# Substitutions in a nanobody directed at a Thermodesulfobium UPF0102 protein

The starting design is a 119-residue nanobody (VHH) modeled against a helix and a neighboring strand of the UPF0102 protein TDSAC_0873 from Thermodesulfobium.

Target sequence: MSNRDKGNIYESIACNYLIGNGYIVCDRNLSAGVGEIDILAKKDNILVLVEVKGKSSEKFGHPLEFITKNKLLRIKKAYNLLLSQGILPEHEIVRVDLIYFKANSEYVHIIGDDWIL

Starting design: QVKLQESGGGLVQPGGSLRLSCASSVPVSTLYAMGWYRQAPGKQRELVAGIFDTGKLNYADSVKGRFTISRDDAKNTVFLQMNSLTTEDTAVYYCNANLKVGRVINVYWGQGTQVTVSS

Co-folded model of the target and the binder:
Amino acid sequence: MSNRDKGNIYESIACNYLIGNGYIVCDRNLSAGVGEIDILAKKDNILVLVEVKGKSSEKFGHPLEFITKNKLLRIKKAYNLLLSQGILPEHEIVRVDLIYFKANSEYVHIIGDDWIL
Amino acid sequence: QVKLQESGGGLVQPGGSLRLSCASSVPVSTLYAMGWYRQAPGKQRELVAGIFDTGKLNYADSVKGRFTISRDDAKNTVFLQMNSLTTEDTAVYYCNANLKVGRVINVYWGQGTQVTVSS
């Protein structure tokens, strides 16, 4: 099973988890500019930009190191471009969450901080 | 850690019923969410039914009206009542629990129980 196939499986598991937890999955693998959003989800008035990561190819550090400052900036740039294009669902709050997969299909969902639009 | 133990699976004829149970090692009232997922051979694990700490319920479209999830705090158990079963419901059914600590939601799984719907 290739790394691309594992990534697709992780994203599918993450989507099923989000749906099971009351999120609406709006889109997947949404590219804009220099950034990409793995899963675009919504719960109530919150738009959630979900990054999916797995233990497939890189050493793992502290949970905060799973989304670097540079990666977060690229996600924010992608969001702002999509927002200016008027294609995002209506929302009042945006945040970035992480779903991180461990070796044996275990995973955690790390809820990010809200940010000002 | 949350440990989950499923029971109640087995062989049943189409149109029949089964009731699955999931016992939790921690009070179910302290969990953010509990639920049932299923996995048929060659397919991804998919949501069947969920129950949140708020009492809100969530069902997959394919089971609405046939399956009912419920929670018994006194027995520390979550149940899945499955009625009007078809061969397409054949799968391993997994209990799932979510424990929220601050901003981290830890996801726990049981070992699974086989449900086979067959003539």

Numbering is sequential along each chain and follows no antibody scheme. All structures and binding changes are computational predictions, not experimental observations.

Along the target helix, the backbone of binder Arg45 hydrogen-bonds to Asn16, and binder Leu47 rests on Gly20. Binder Asn58 bonds to the backbone of target Ile19, while target Asn21 lies against binder Phe52 and bonds to binder Asn98.

CDR3 follows the target strand into the next loop. Binder Ile105 and Arg103 pair through their backbones with target His109 and Ile111, respectively, and Arg103 forms a salt bridge with target Asp113. Binder Val107 contacts target Tyr17 and Tyr107, the latter also meeting binder Trp109.

Each step makes a substitution in the template, the best design up to that point.

## 1. p.Arg103Asn

With p.Arg103Asn, the predicted interaction is essentially undisturbed. This CDR3 position keeps its backbone pairing and packing with target Ile111. It trades a hydrogen bond to the target backbone at Gly112 for one at Ile111 and loses the Asp113 salt bridge, while binder Ile105 stops packing against target His109. The salt bridge appears dispensable, and the template is unchanged.

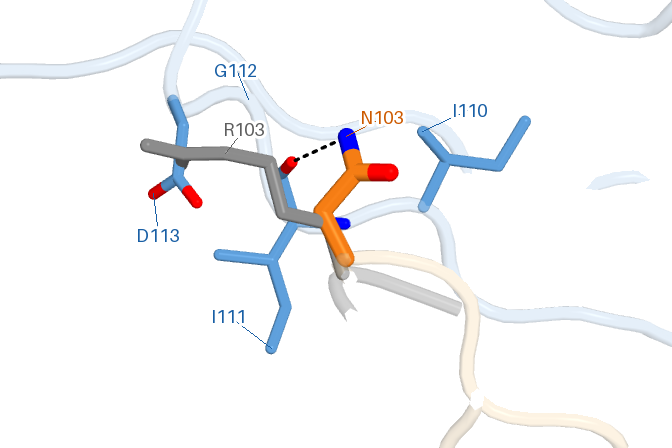
Binder p.Arg103Asn, with the old side chain gray, the new one orange, and target Ile111, Gly112 and Asp113 blue. These views use one predicted model apiece and draw its polar contacts as dashes; the text follows the consensus of the predictions, so the two can differ.

## 2. p.Val107Tyr

The p.Val107Tyr variant is predicted to bind far less tightly than the template. The CDR3 valine sits against target Tyr17 and Tyr107, whereas the variant cannot be placed reliably. A large ring probably does not fit beside these aromatics, and valine stays.

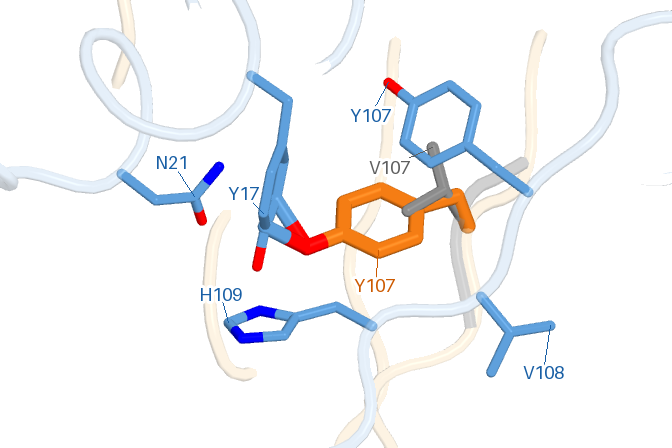
Binder p.Val107Tyr with target Tyr17, Tyr107 and His109.

## 3. p.Asn98Ala

Modeling suggests that p.Asn98Ala greatly loosens binding relative to the template. Alanine cannot supply the hydrogen bond from this CDR3 side chain to target Asn21, and no dependable binding mode emerges. That bond may anchor the loop, and the substitution is discarded.

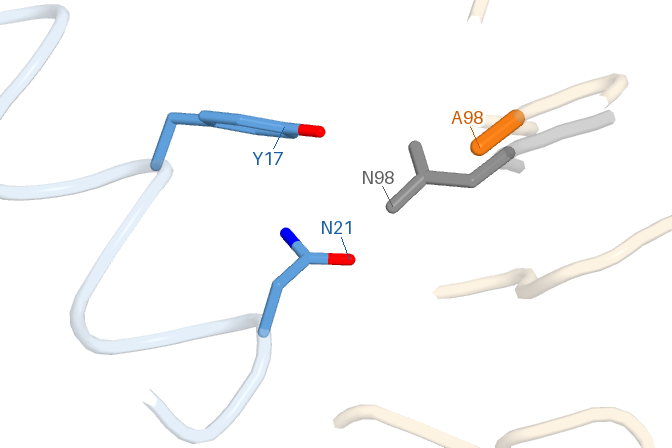
Binder p.Asn98Ala with target Tyr17 and Asn21.

## 4. p.Asn58Ile

Predicted affinity for p.Asn58Ile declines from that of the template. The CDR2 asparagine bonds to the backbone of target Ile19, and the variant's placement is uncertain. Exposed backbone near a helix end plausibly prefers an amide to a hydrocarbon. Asparagine is retained.

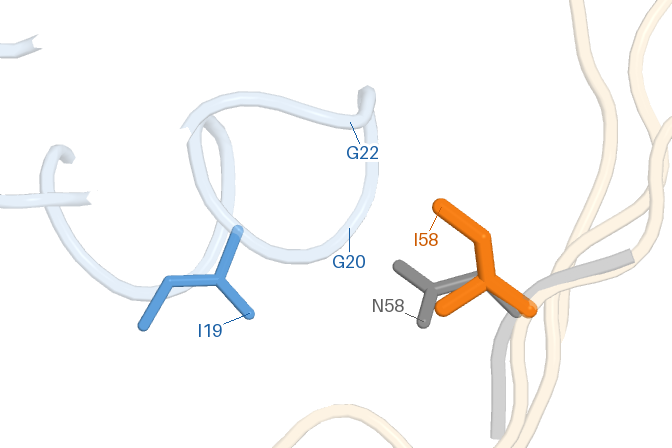
Binder p.Asn58Ile beside target Ile19, Gly20 and Gly22.

## 5. p.Ile105Trp

Due to p.Ile105Trp, the computed interaction is severely undermined. In CDR3, isoleucine lies against target His109 and Ile111 while pairing with the His109 backbone. The variant has no trustworthy pose, perhaps because the bulky indole obstructs that pairing, and it is dropped.

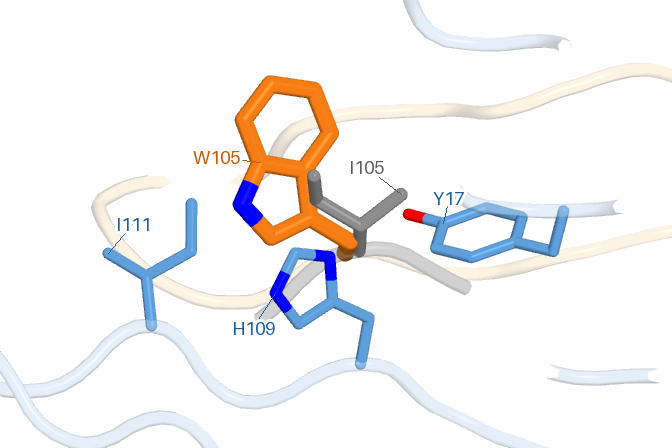
Binder p.Ile105Trp, overlaid on the template pose, with target Tyr17, His109 and Ile111.

## 6. p.Tyr32Ile

The p.Tyr32Ile variant is expected to bind about as tightly as the template. The CDR1 tyrosine only grazes target Asn21 and Lys43, and isoleucine makes no lasting contact. The ring seems to contribute little, though it remains in the template.

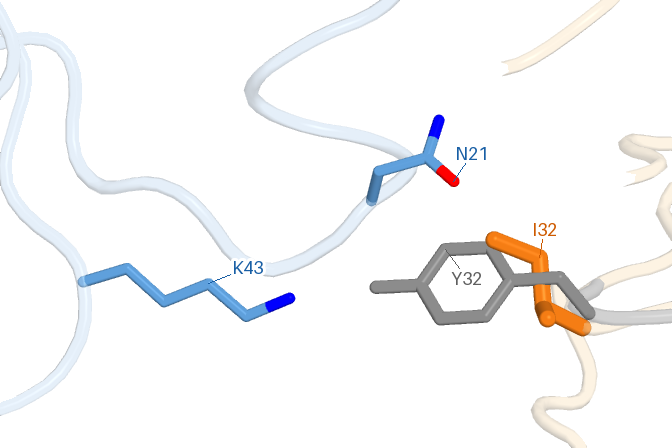
Binder p.Tyr32Ile with target Asn21 and Lys43.

## 7. p.Asn106Asp

The modeled complex suggests that p.Asn106Asp leaves binding much the same. The CDR3 asparagine brushes target Val108, whereas aspartate forms a salt bridge with target Lys102. The cost of desolvating the charges may cancel their attraction. The substitution is not adopted.

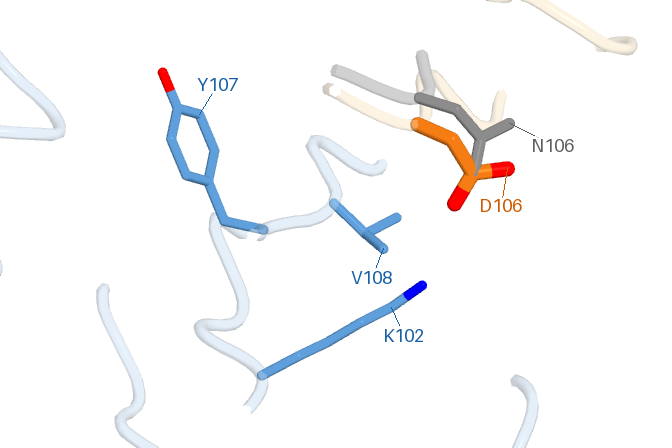
Binder p.Asn106Asp with target Lys102, Tyr107 and Val108.

## 8. p.Lys100Ile

Computed affinity for p.Lys100Ile falls far below that of the template. The CDR3 lysine only skims target Ile111, yet the variant cannot be positioned with confidence. So light a contact does not explain the loss. Lysine stays.

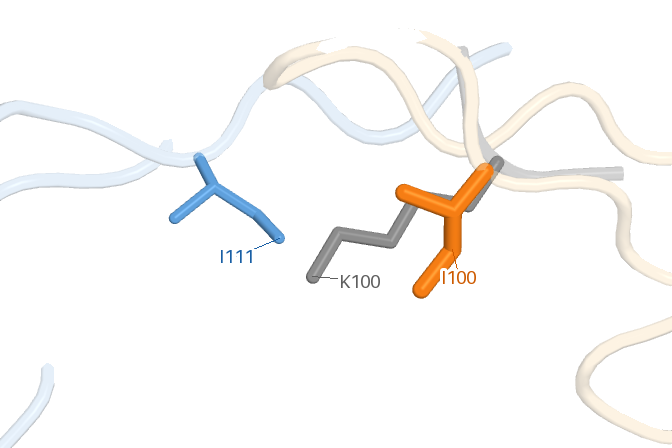
Binder p.Lys100Ile near target Ile111.

## 9. p.Asn106Thr

Due to p.Asn106Thr, the predicted interaction is reinforced. Threonine keeps a light contact with target Val108 and adds one with target Tyr107, although binder Ile105 loses its packing against target His109. Unlike asparagine and aspartate, threonine is β-branched and favors an extended backbone, which may steady CDR3 along the target strand. This variant becomes the template.

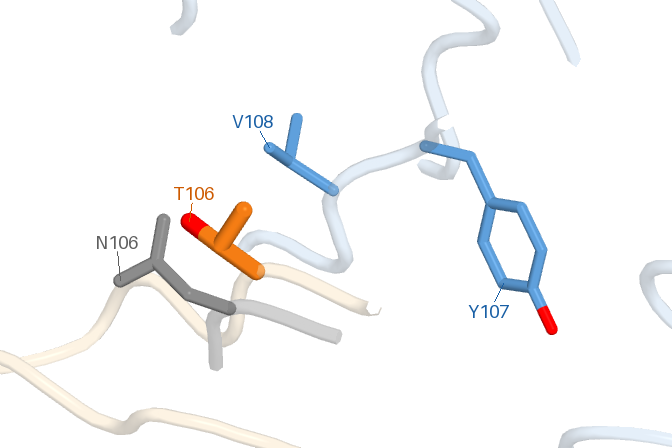
Binder p.Asn106Thr beside target Tyr107 and Val108.

## 10. p.Asn98Gln

The p.Asn98Gln variant is predicted to bind far more tightly than the template. Both amides hydrogen-bond to target Asn21, so no new partner accounts for the gain. The extra methylene may allow better bond geometry. Glutamine is carried forward.

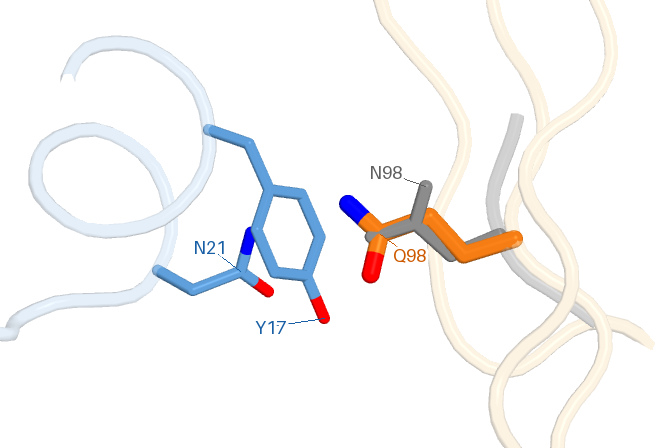
Binder p.Asn98Gln with target Tyr17 and Asn21.

## 11. p.Ala33Phe

The modeled complex suggests that p.Ala33Phe tightens binding. The CDR1 alanine has no persistent target contact, while phenylalanine just reaches target Gly20. Elsewhere, binder framework residue Gln44 gains a hydrogen bond to target Asn16. The ring may fill space over the glycine, which lacks a side chain, and it joins the template.

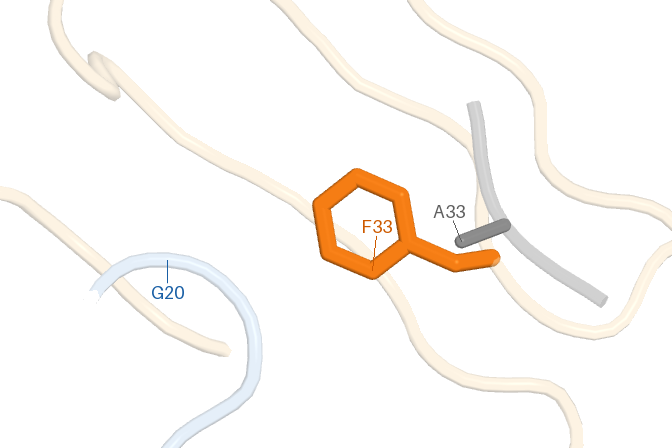
Binder p.Ala33Phe near target Gly20.

## 12. p.Gln98Leu

Predicted affinity for p.Gln98Leu is lower than for the template. Leucine exchanges the hydrogen bond to target Asn21 for packing against target Tyr17, and binder Trp109 gains contact with target Ser105. Together with the alanine result, this suggests that Asn21 needs a polar partner here. Glutamine is retained.

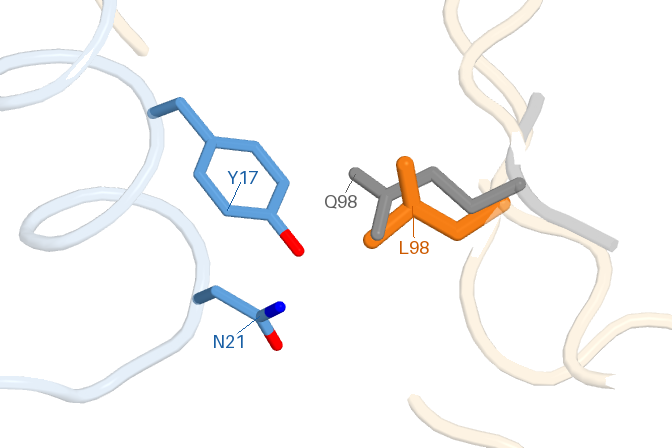
Binder p.Gln98Leu with target Tyr17 and Asn21.

## 13. p.Tyr32Trp

Due to p.Tyr32Trp, the modeled interaction is weakened. Tryptophan rests against target Asn21, which tyrosine only brushes. Since isoleucine is tolerated without steady contact, the larger ring may disturb the arrangement around Asn21, though the contacts do not establish this. Tyrosine stays.

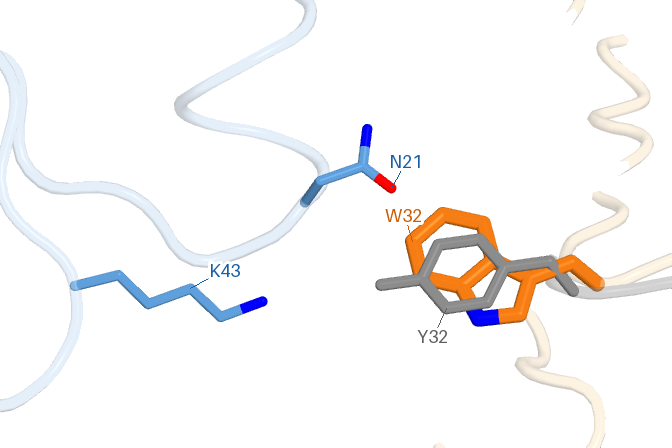
Binder p.Tyr32Trp with target Asn21 and Lys43.

## 14. p.Phe52Arg

The p.Phe52Arg variant is expected to bind less tightly than the template. This CDR2 position gives up its packing against target Asn21 and brings a positive charge close to target Lys43. Lost packing and repulsion probably both contribute, and phenylalanine is kept.

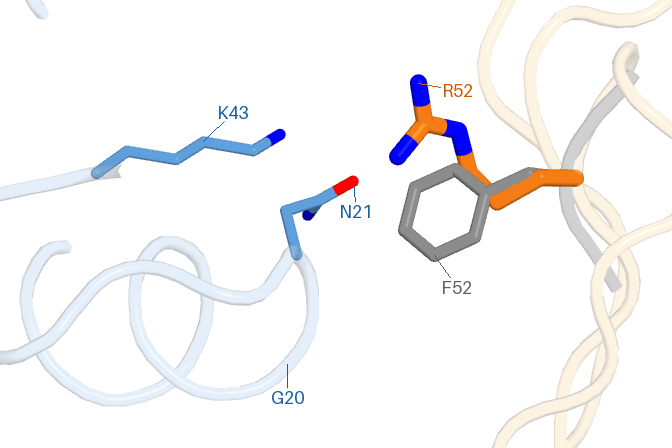
Binder p.Phe52Arg with target Gly20, Asn21 and Lys43.

## 15. p.Arg103Trp

Modeling suggests that p.Arg103Trp does not appreciably change binding. Tryptophan preserves the backbone pairing and packing with target Ile111 but loses the bond to target Gly112 and the salt bridge to target Asp113. As with asparagine, the Ile111 contacts appear sufficient. The template keeps arginine.

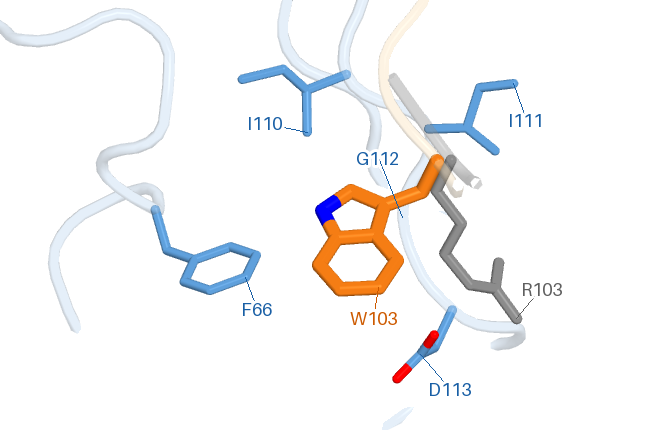
Binder p.Arg103Trp with target Phe66, Ile111, Gly112 and Asp113.

## 16. p.Lys100Arg

Computed affinity for p.Lys100Arg shows no real departure from the template. Arginine, like lysine, lightly touches target Ile111, and binder Gln44 loses its bond to target Asn16 at no evident cost. The contrast with isoleucine suggests that length, flexibility or positive charge matters here. Lysine remains.

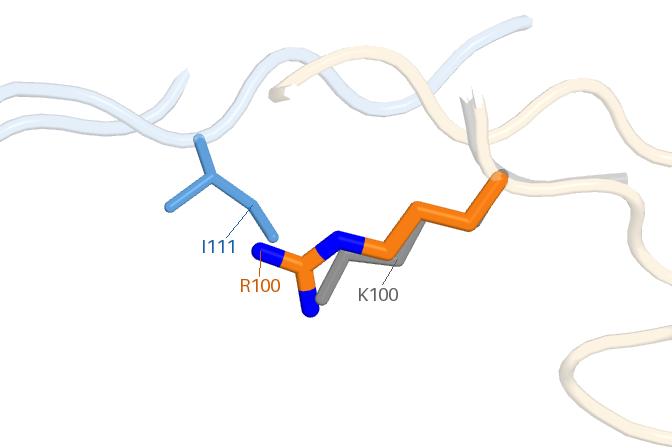
Binder p.Lys100Arg near target Ile111.

## 17. p.Tyr108Leu

With p.Tyr108Leu, the predicted interaction is about as strong as before. Leucine in CDR3 settles against target Glu106, which tyrosine scarcely reaches. Nonpolar contact with a charged residue probably offers little, and the template is unchanged.

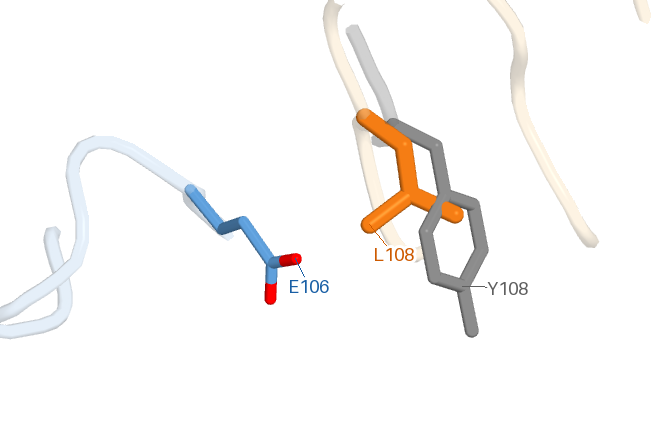
Binder p.Tyr108Leu beside target Glu106.

## 18. p.Asn58Tyr

The p.Asn58Tyr variant is predicted to bind far less tightly than the template. Asparagine, which now bonds to the backbone of target Gly20, gives way to a ring with no stable target contact. Binder Gln98 also loses its bond to target Asn21. Taken with isoleucine, this suggests a need for a compact polar side chain, and the substitution is discarded.

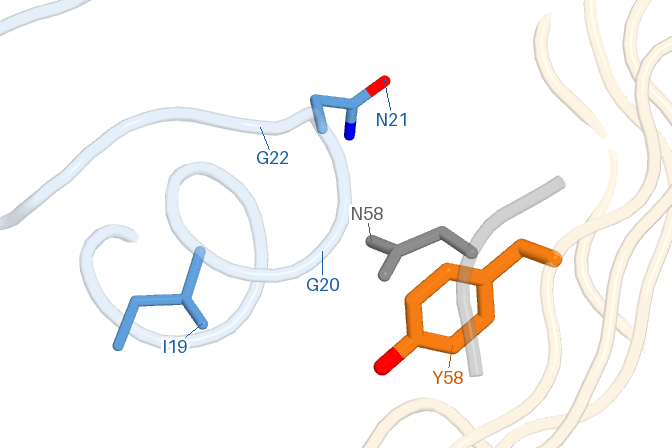
Binder p.Asn58Tyr with target Ile19, Gly20 and Asn21.

## Final design and target preferences

The best design combines p.Ala33Phe/p.Asn98Gln/p.Asn106Thr. Its interface is confidently modeled, and it is predicted to bind far better than the starting design.

Final sequence: QVKLQESGGGLVQPGGSLRLSCASSVPVSTLYFMGWYRQAPGKQRELVAGIFDTGKLNYADSVKGRFTISRDDAKNTVFLQMNSLTTEDTAVYYCNAQLKVGRVITVYWGQGTQVTVSS

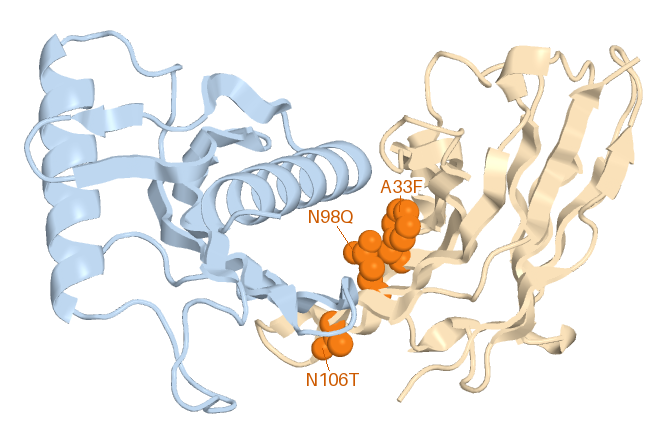
The final complex, with the target pale blue, the binder pale orange and side chains that differ from the start as orange spheres.

At the target helix, the predictions favor amides supported by aromatic rings. Binder Gln98 bonds to target Asn21 and binder Asn58 to the target Gly20 backbone, with phenylalanine at binder positions 52 and 33. Along the target strand and loop, they favor backbone pairing through binder positions 103, 105 and 107, with β-branched Ile105, Thr106 and Val107. Lysine or arginine suits binder position 100.

The binder changes to avoid are loss of the amide at 58 or 98, large aromatics at 105 or 107, tryptophan at 32, isoleucine at 100, and a positive charge at 52 near target Lys43. The side chains at binder positions 103 and 108 appear more permissive, and neither salt bridge examined makes a clear difference to predicted affinity.